Designing an antibody Fv against an Acinetobacter hydrolase

The target is an alpha/beta fold hydrolase from Acinetobacter, possibly just one domain of it. The site combines a helix, neighbouring hydrophobic strands and polar loops.

Target: MPILTTPELQLHYQSFGDASNPALVFSNSLGTNYGMWQQQFNALKDQFFVVCYDTRGHGASSTPTGPYSLQQLGEDVIQLLDHLQIAKAAFCG

Starting Fv: VH: EVQLEESGPELVKPGASVKISCKASGYNLTDYIMNWLRQKPGQGLEWIGWVLVALTIYNEKFKDKATLTADTSSSIVYMHLSSLTSDDNAVYFCTRSRTGVAPAYWGEGTLLTVSS VL: DILMTQTPLSLPVSLGDQASISCRSSQSLLRSNGNTQLEWYLQKPGQSPTLLIYKASNRASGVPDRFSGSGSGTDFTLKISRVEAEDLGVYYCFQNFNFPYTFGAGTKLEVK

Numbering runs sequentially along each chain. All structures and binding outcomes here come from computed models rather than measurements.

Initially, VH W50 lies against target L24, L44 and F48, and VL F99 against L24 and F48. VH D31, VL R31 and VL S32 supply hydrogen bonds. Each mutant is compared with the parent, the best design so far.

1. Problem: Is VL F97Y predicted to help or hurt? Solution: Neither, so the parent stays. Both rings merely graze target P22, which probably leaves the added hydroxyl little to do.

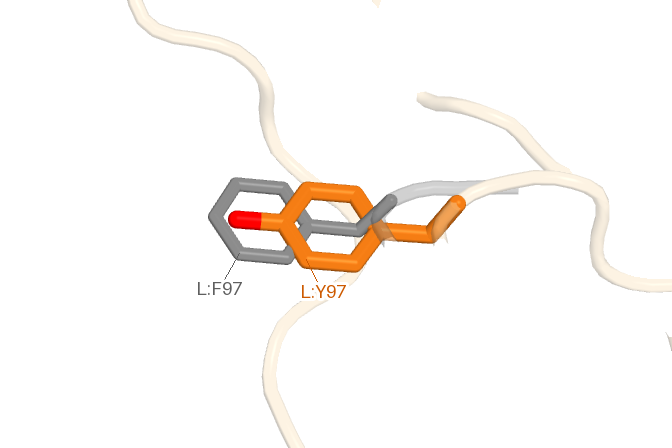
VL F97Y, with no target residue near enough to draw; close-ups show old side chains gray, new ones orange and target residues blue. Only one of the repeated predictions is pictured each time, with dashes for its possible hydrogen bonds; the description keeps to bonds found in a majority of the models.

2. Problem: Would the Fv be expected to bind better or worse after VH D31N+G100T and VL N98D? Solution: Neither, it should be similar, and the parent stays. VH N31 loses the hydrogen bond to target Q39, while the other mutated positions remain marginal. At target S20, a backbone bond from VL R31 replaces the bond from VL S32.

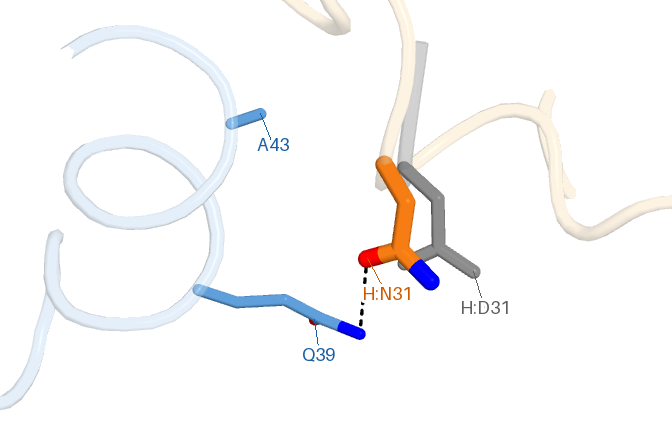
VH D31N beside target Q39 and A43.

3. Problem: Does VH L52I outperform the parent in predicted binding? Solution: No, they perform alike, and it is set aside. Isoleucine keeps target Q40 but lets go of L44, so a similarly sized hydrophobe seems tolerable.

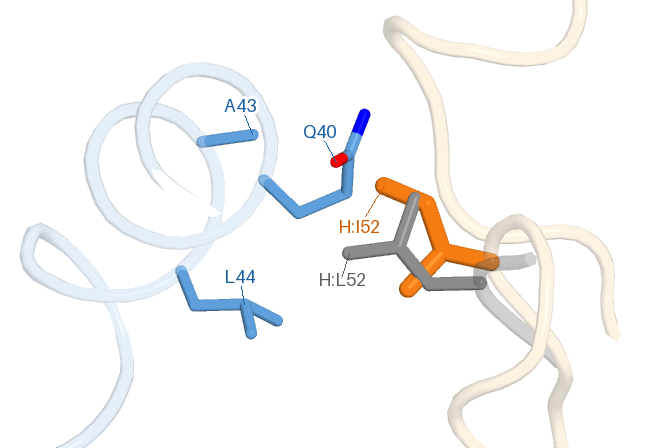
VH L52I beside target Q40, A43 and L44.

4. Problem: Can VH A102L with VL N33Y+Y101H out-bind the parent in the model? Solution: No, it falls short. Originally, VL N33 brushes target D18, VL Y101 brushes F48, and VH A102 has no lasting contact. The mutant cannot be placed reliably, so contacts cannot explain the loss.

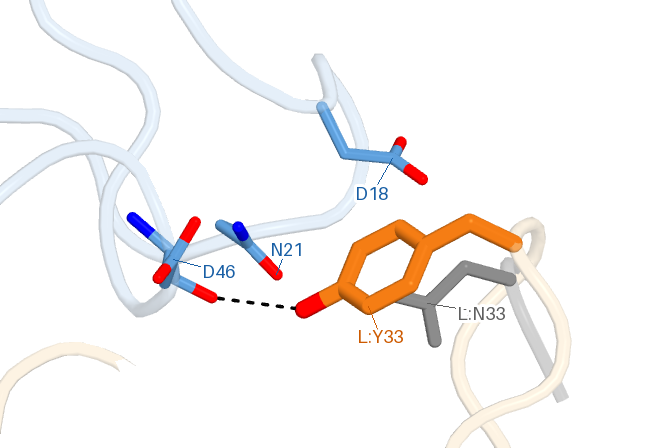
VL N33Y beside target D18, N21 and D46.

5. Problem: Is VH I33Y+V53E with VL F97Y predicted to help or hurt? Solution: It hurts, and the binding position becomes uncertain. VL F97Y is neutral alone, so suspicion falls on added bulk where VH I33 meets target L44, or added charge where VH V53 meets Q40.

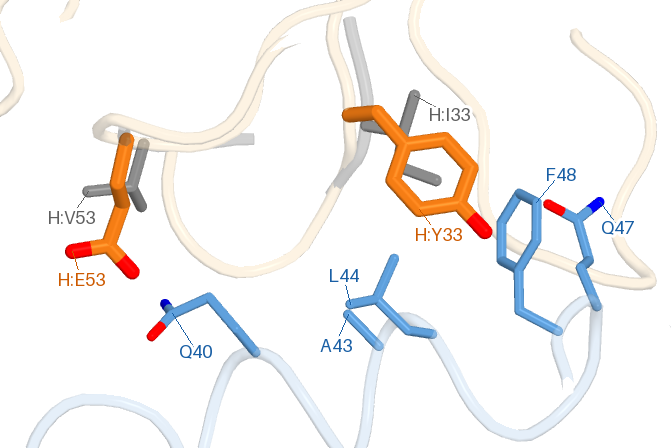
VH I33Y+V53E laid onto the parent's pose, near target Q40, A43, L44, Q47 and F48.

6. Problem: Would modelled binding be better or worse after VH I57K? Solution: Worse, apparently. Isoleucine rests on target L24, whereas the lysine mutant has no dependable placement. A charge probably suits this greasy strand poorly.

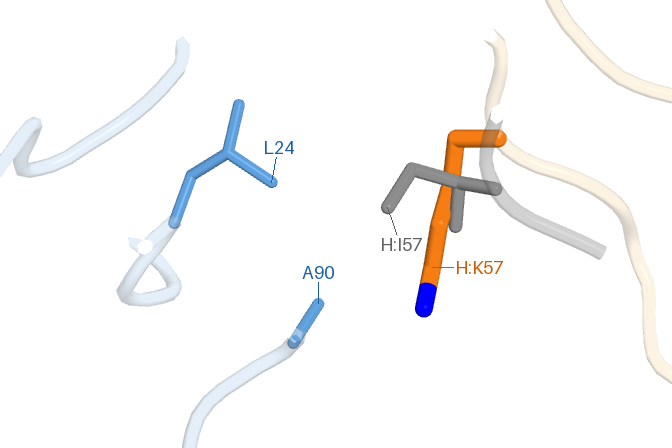
VH I57K beside target L24 and A90.

7. Problem: Does VH L55I outperform the parent in predicted binding? Solution: Yes, it outperforms and becomes the parent. Leucine contacts target F26 and C92; isoleucine keeps F26 and reaches W37 and Q40. Branching nearer the backbone may fit better between strand and helix. VL R31 also gains a bond to the target S20 backbone.

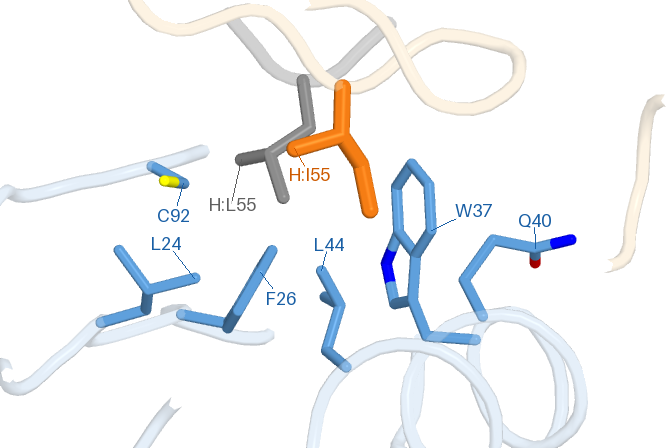
VH L55I among target L24, F26, W37, Q40, L44 and C92.

8. Problem: Can VH T99G out-bind the parent in the model? Solution: No, it ties, and the parent stays. Packing on target D46 disappears, as do the bonds from VL R31 to S20 and N21. VH V101 settles against target Q47 and F48, perhaps compensating.

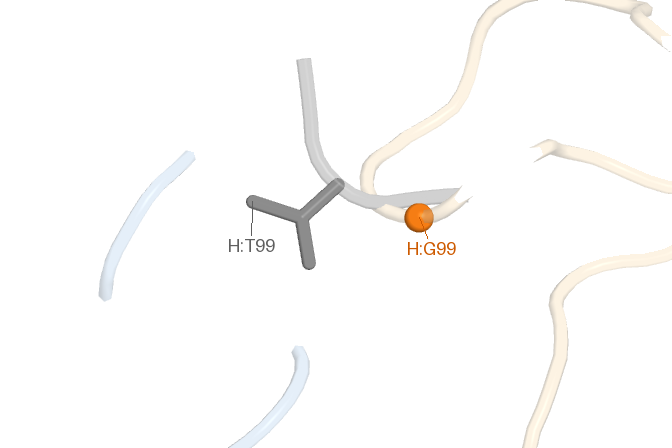
VH T99G, with the parent laid onto the new pose and no target residue near enough to draw.

9. Problem: Is VL N98D+P100E+Y101W predicted to help or hurt? Solution: It helps, and all three carry forward. VL W101 presses its larger ring against target Q47, where tyrosine only skimmed F48. VL D98 still grazes target P22, and VL E100, like the proline, has no stable partner. VL F99 adds target A23 and A89, and VL N33 packs against D18. The credit belongs to the set.

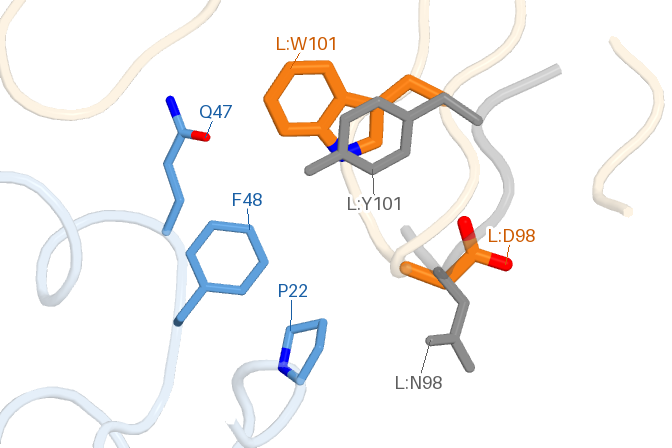
VL Y101W+N98D near target P22, Q47 and F48.

10. Problem: Would the Fv be expected to bind better or worse after VH D31G+L52D+A54G+T99Y? Solution: Much worse, apparently. VH L52 covers target Q40, A43 and L44, but aspartate scarcely reaches Q40, and the glycines offer little. VH Y99 takes over A43 and L44 as the Fv shifts, pulling VH W50 off L24 and L44. Charge in this hydrophobic contact is one plausible cause.

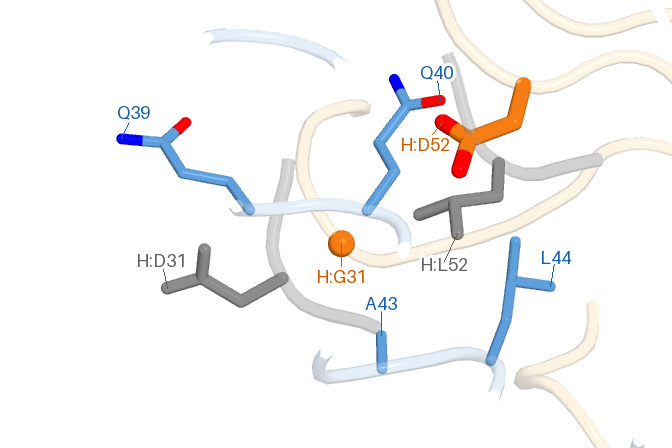
VH L52D+D31G near target Q39, Q40, A43 and L44.

11. Problem: Does VH T30A+L52V with VL F99P outperform the parent in predicted binding? Solution: No, it underperforms badly, with no trustworthy placement. The parent's VH T30 backbone bonds to target Q40, VH L52 covers the helix, and VL F99 spans target P22–L24, F48 and K88–A90. Shrinking both hydrophobes may strip away too much packing.

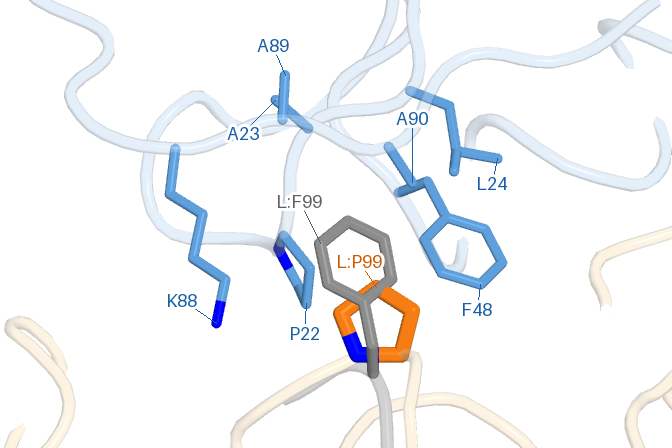
VL F99P near target P22–L24, F48 and K88–A90.

12. Problem: Can VH L52K out-bind the parent in the model? Solution: No, it falls far short. Leucine's packing on target Q40, A43 and L44 gives way to an unresolved binding position. Together with the aspartate mutant, this suggests that neither charge suits the spot.

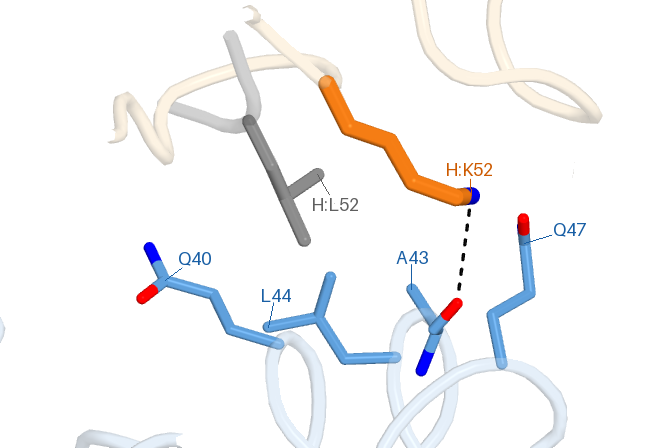
VH L52K beside target Q40, A43, L44 and Q47.

13. Problem: Is VH G100Y with VL S32N+F99L predicted to help or hurt? Solution: It hurts. VL L99 retains only target P22 and F48 from the ring's broad footprint, and VL N32 loses a faint touch on S20. VH Y100 trades glycine's backbone bond to target D46 for packing on P22. The Fv shifts, and VH W50 leaves L24 and L44, perhaps partly because the smaller leucine anchors it less well.

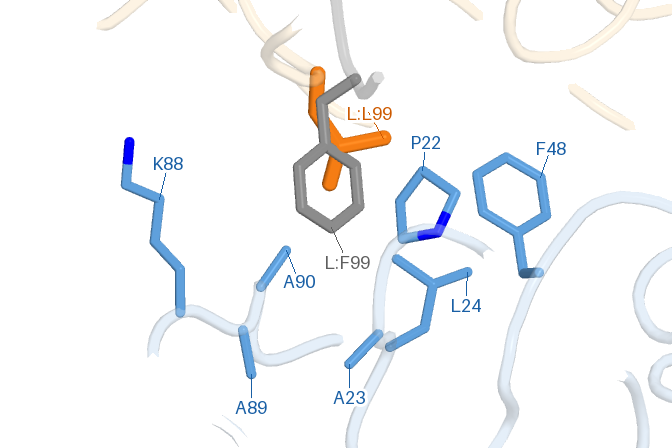
VL F99L near target P22–L24, F48 and K88–A90.

14. Problem: Would modelled binding be better or worse after VH L52I+V53R+I55L? Solution: Worse, apparently. In a displaced pose, VH I52 only brushes the helix, VH R53 moves from target Q40 to A43, and VH L55 exchanges F26, W37 and Q40 for L24. Undoing the helpful VH L55I probably contributes, as may the bulky arginine.

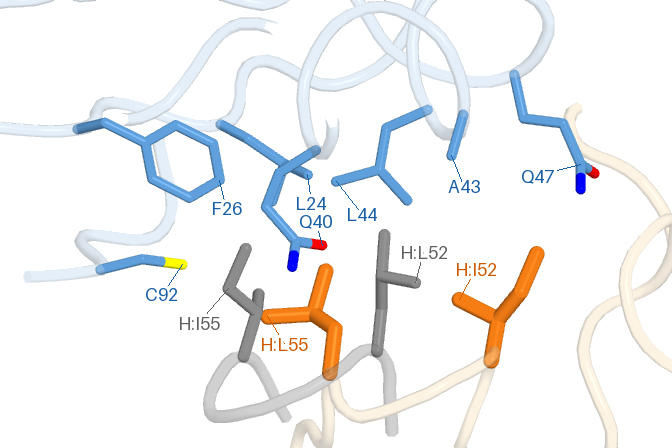
VH I55L+L52I near target L24, F26, Q40, A43, L44, Q47 and C92.

15. Problem: Does VH T99G+G100T+A102S outperform the parent in predicted binding? Solution: Yes, it outperforms and becomes the parent. VH position 100 gives up its backbone bond to target D46, but the VH G99 backbone and VH S102 both bond to Q47, whose amide can donate and accept. VL N33 also bonds to target S20. Since VH T99G alone ties, the gain appears to need its companions.

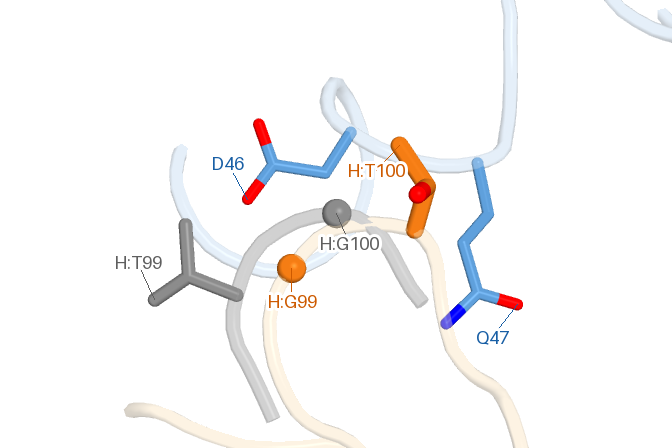
VH T99G+G100T near target D46 and Q47.

16. Problem: Can VH D31N+L52I+I57M+P103F out-bind the parent in the model? Solution: Yes, it can, and all four are kept. VH I52 holds target Q40 and L44 but releases A43. VH N31 and M57 touch lightly, like their predecessors, and VH F103 makes no persistent contact. Elsewhere, VH I55 adds target L44, while the VH T100 backbone and VL N96 replace VH S102 in bonding to Q47. These indirect changes single out no one mutation.

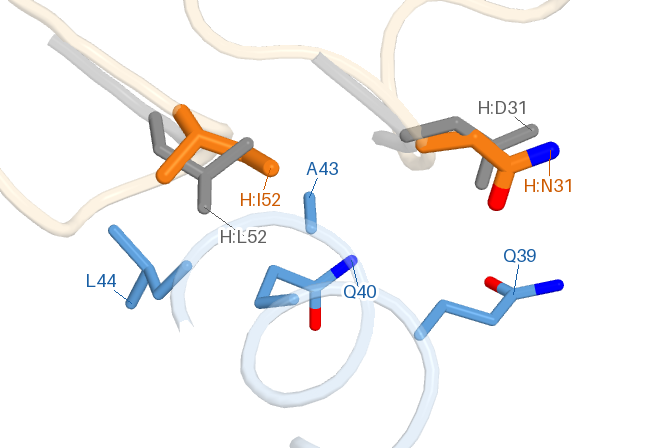
VH L52I+D31N near target Q39, Q40, A43 and L44.

Mutant 16 is the best overall, with predicted binding far better than the start and a moderately confident interface.

Final Fv: VH: EVQLEESGPELVKPGASVKISCKASGYNLTNYIMNWLRQKPGQGLEWIGWVIVAITMYNEKFKDKATLTADTSSSIVYMHLSSLTSDDNAVYFCTRSRGTVSFAYWGEGTLLTVSS VL: DILMTQTPLSLPVSLGDQASISCRSSQSLLRSNGNTQLEWYLQKPGQSPTLLIYKASNRASGVPDRFSGSGSGTDFTLKISRVEAEDLGVYYCFQNFDFEWTFGAGTKLEVK

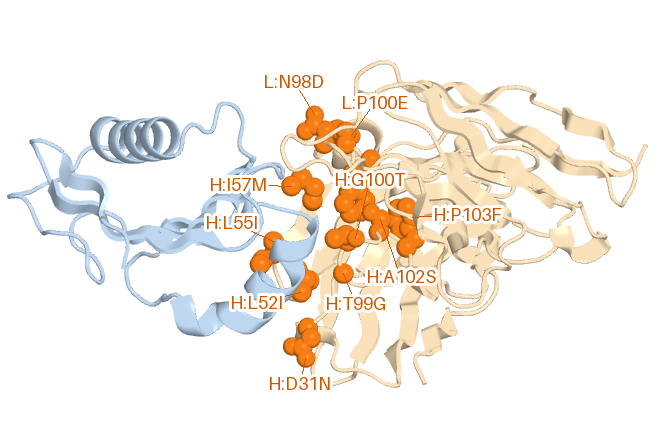
The final complex, with target pale blue, Fv pale orange and mutated side chains as orange spheres.

The predictions favor hydrophobic cover over target L24, F26, L44 and F48. That means aromatic rings at VH 50 and VL 99, isoleucine at VH 55, leucine or isoleucine at VH 52, and nonpolar side chains at VH 33, 53 and 57.

Around this core, they favor polar partners. In the final model, target Q47 bonds to the VH G99 and T100 backbones and VL N96, with VL W101 packed alongside. VH T30 bonds to target Q39 and Q40, VL R31 and N33 engage the target D18–N21 loop, and VL D98 forms a salt bridge with target K88.

The predictions argue against charge at VH 52 or 57. More tentatively, because the evidence comes from combined mutations, they disfavor charge at VH 53, shrinking VL F99, and changes that dislodge VH W50.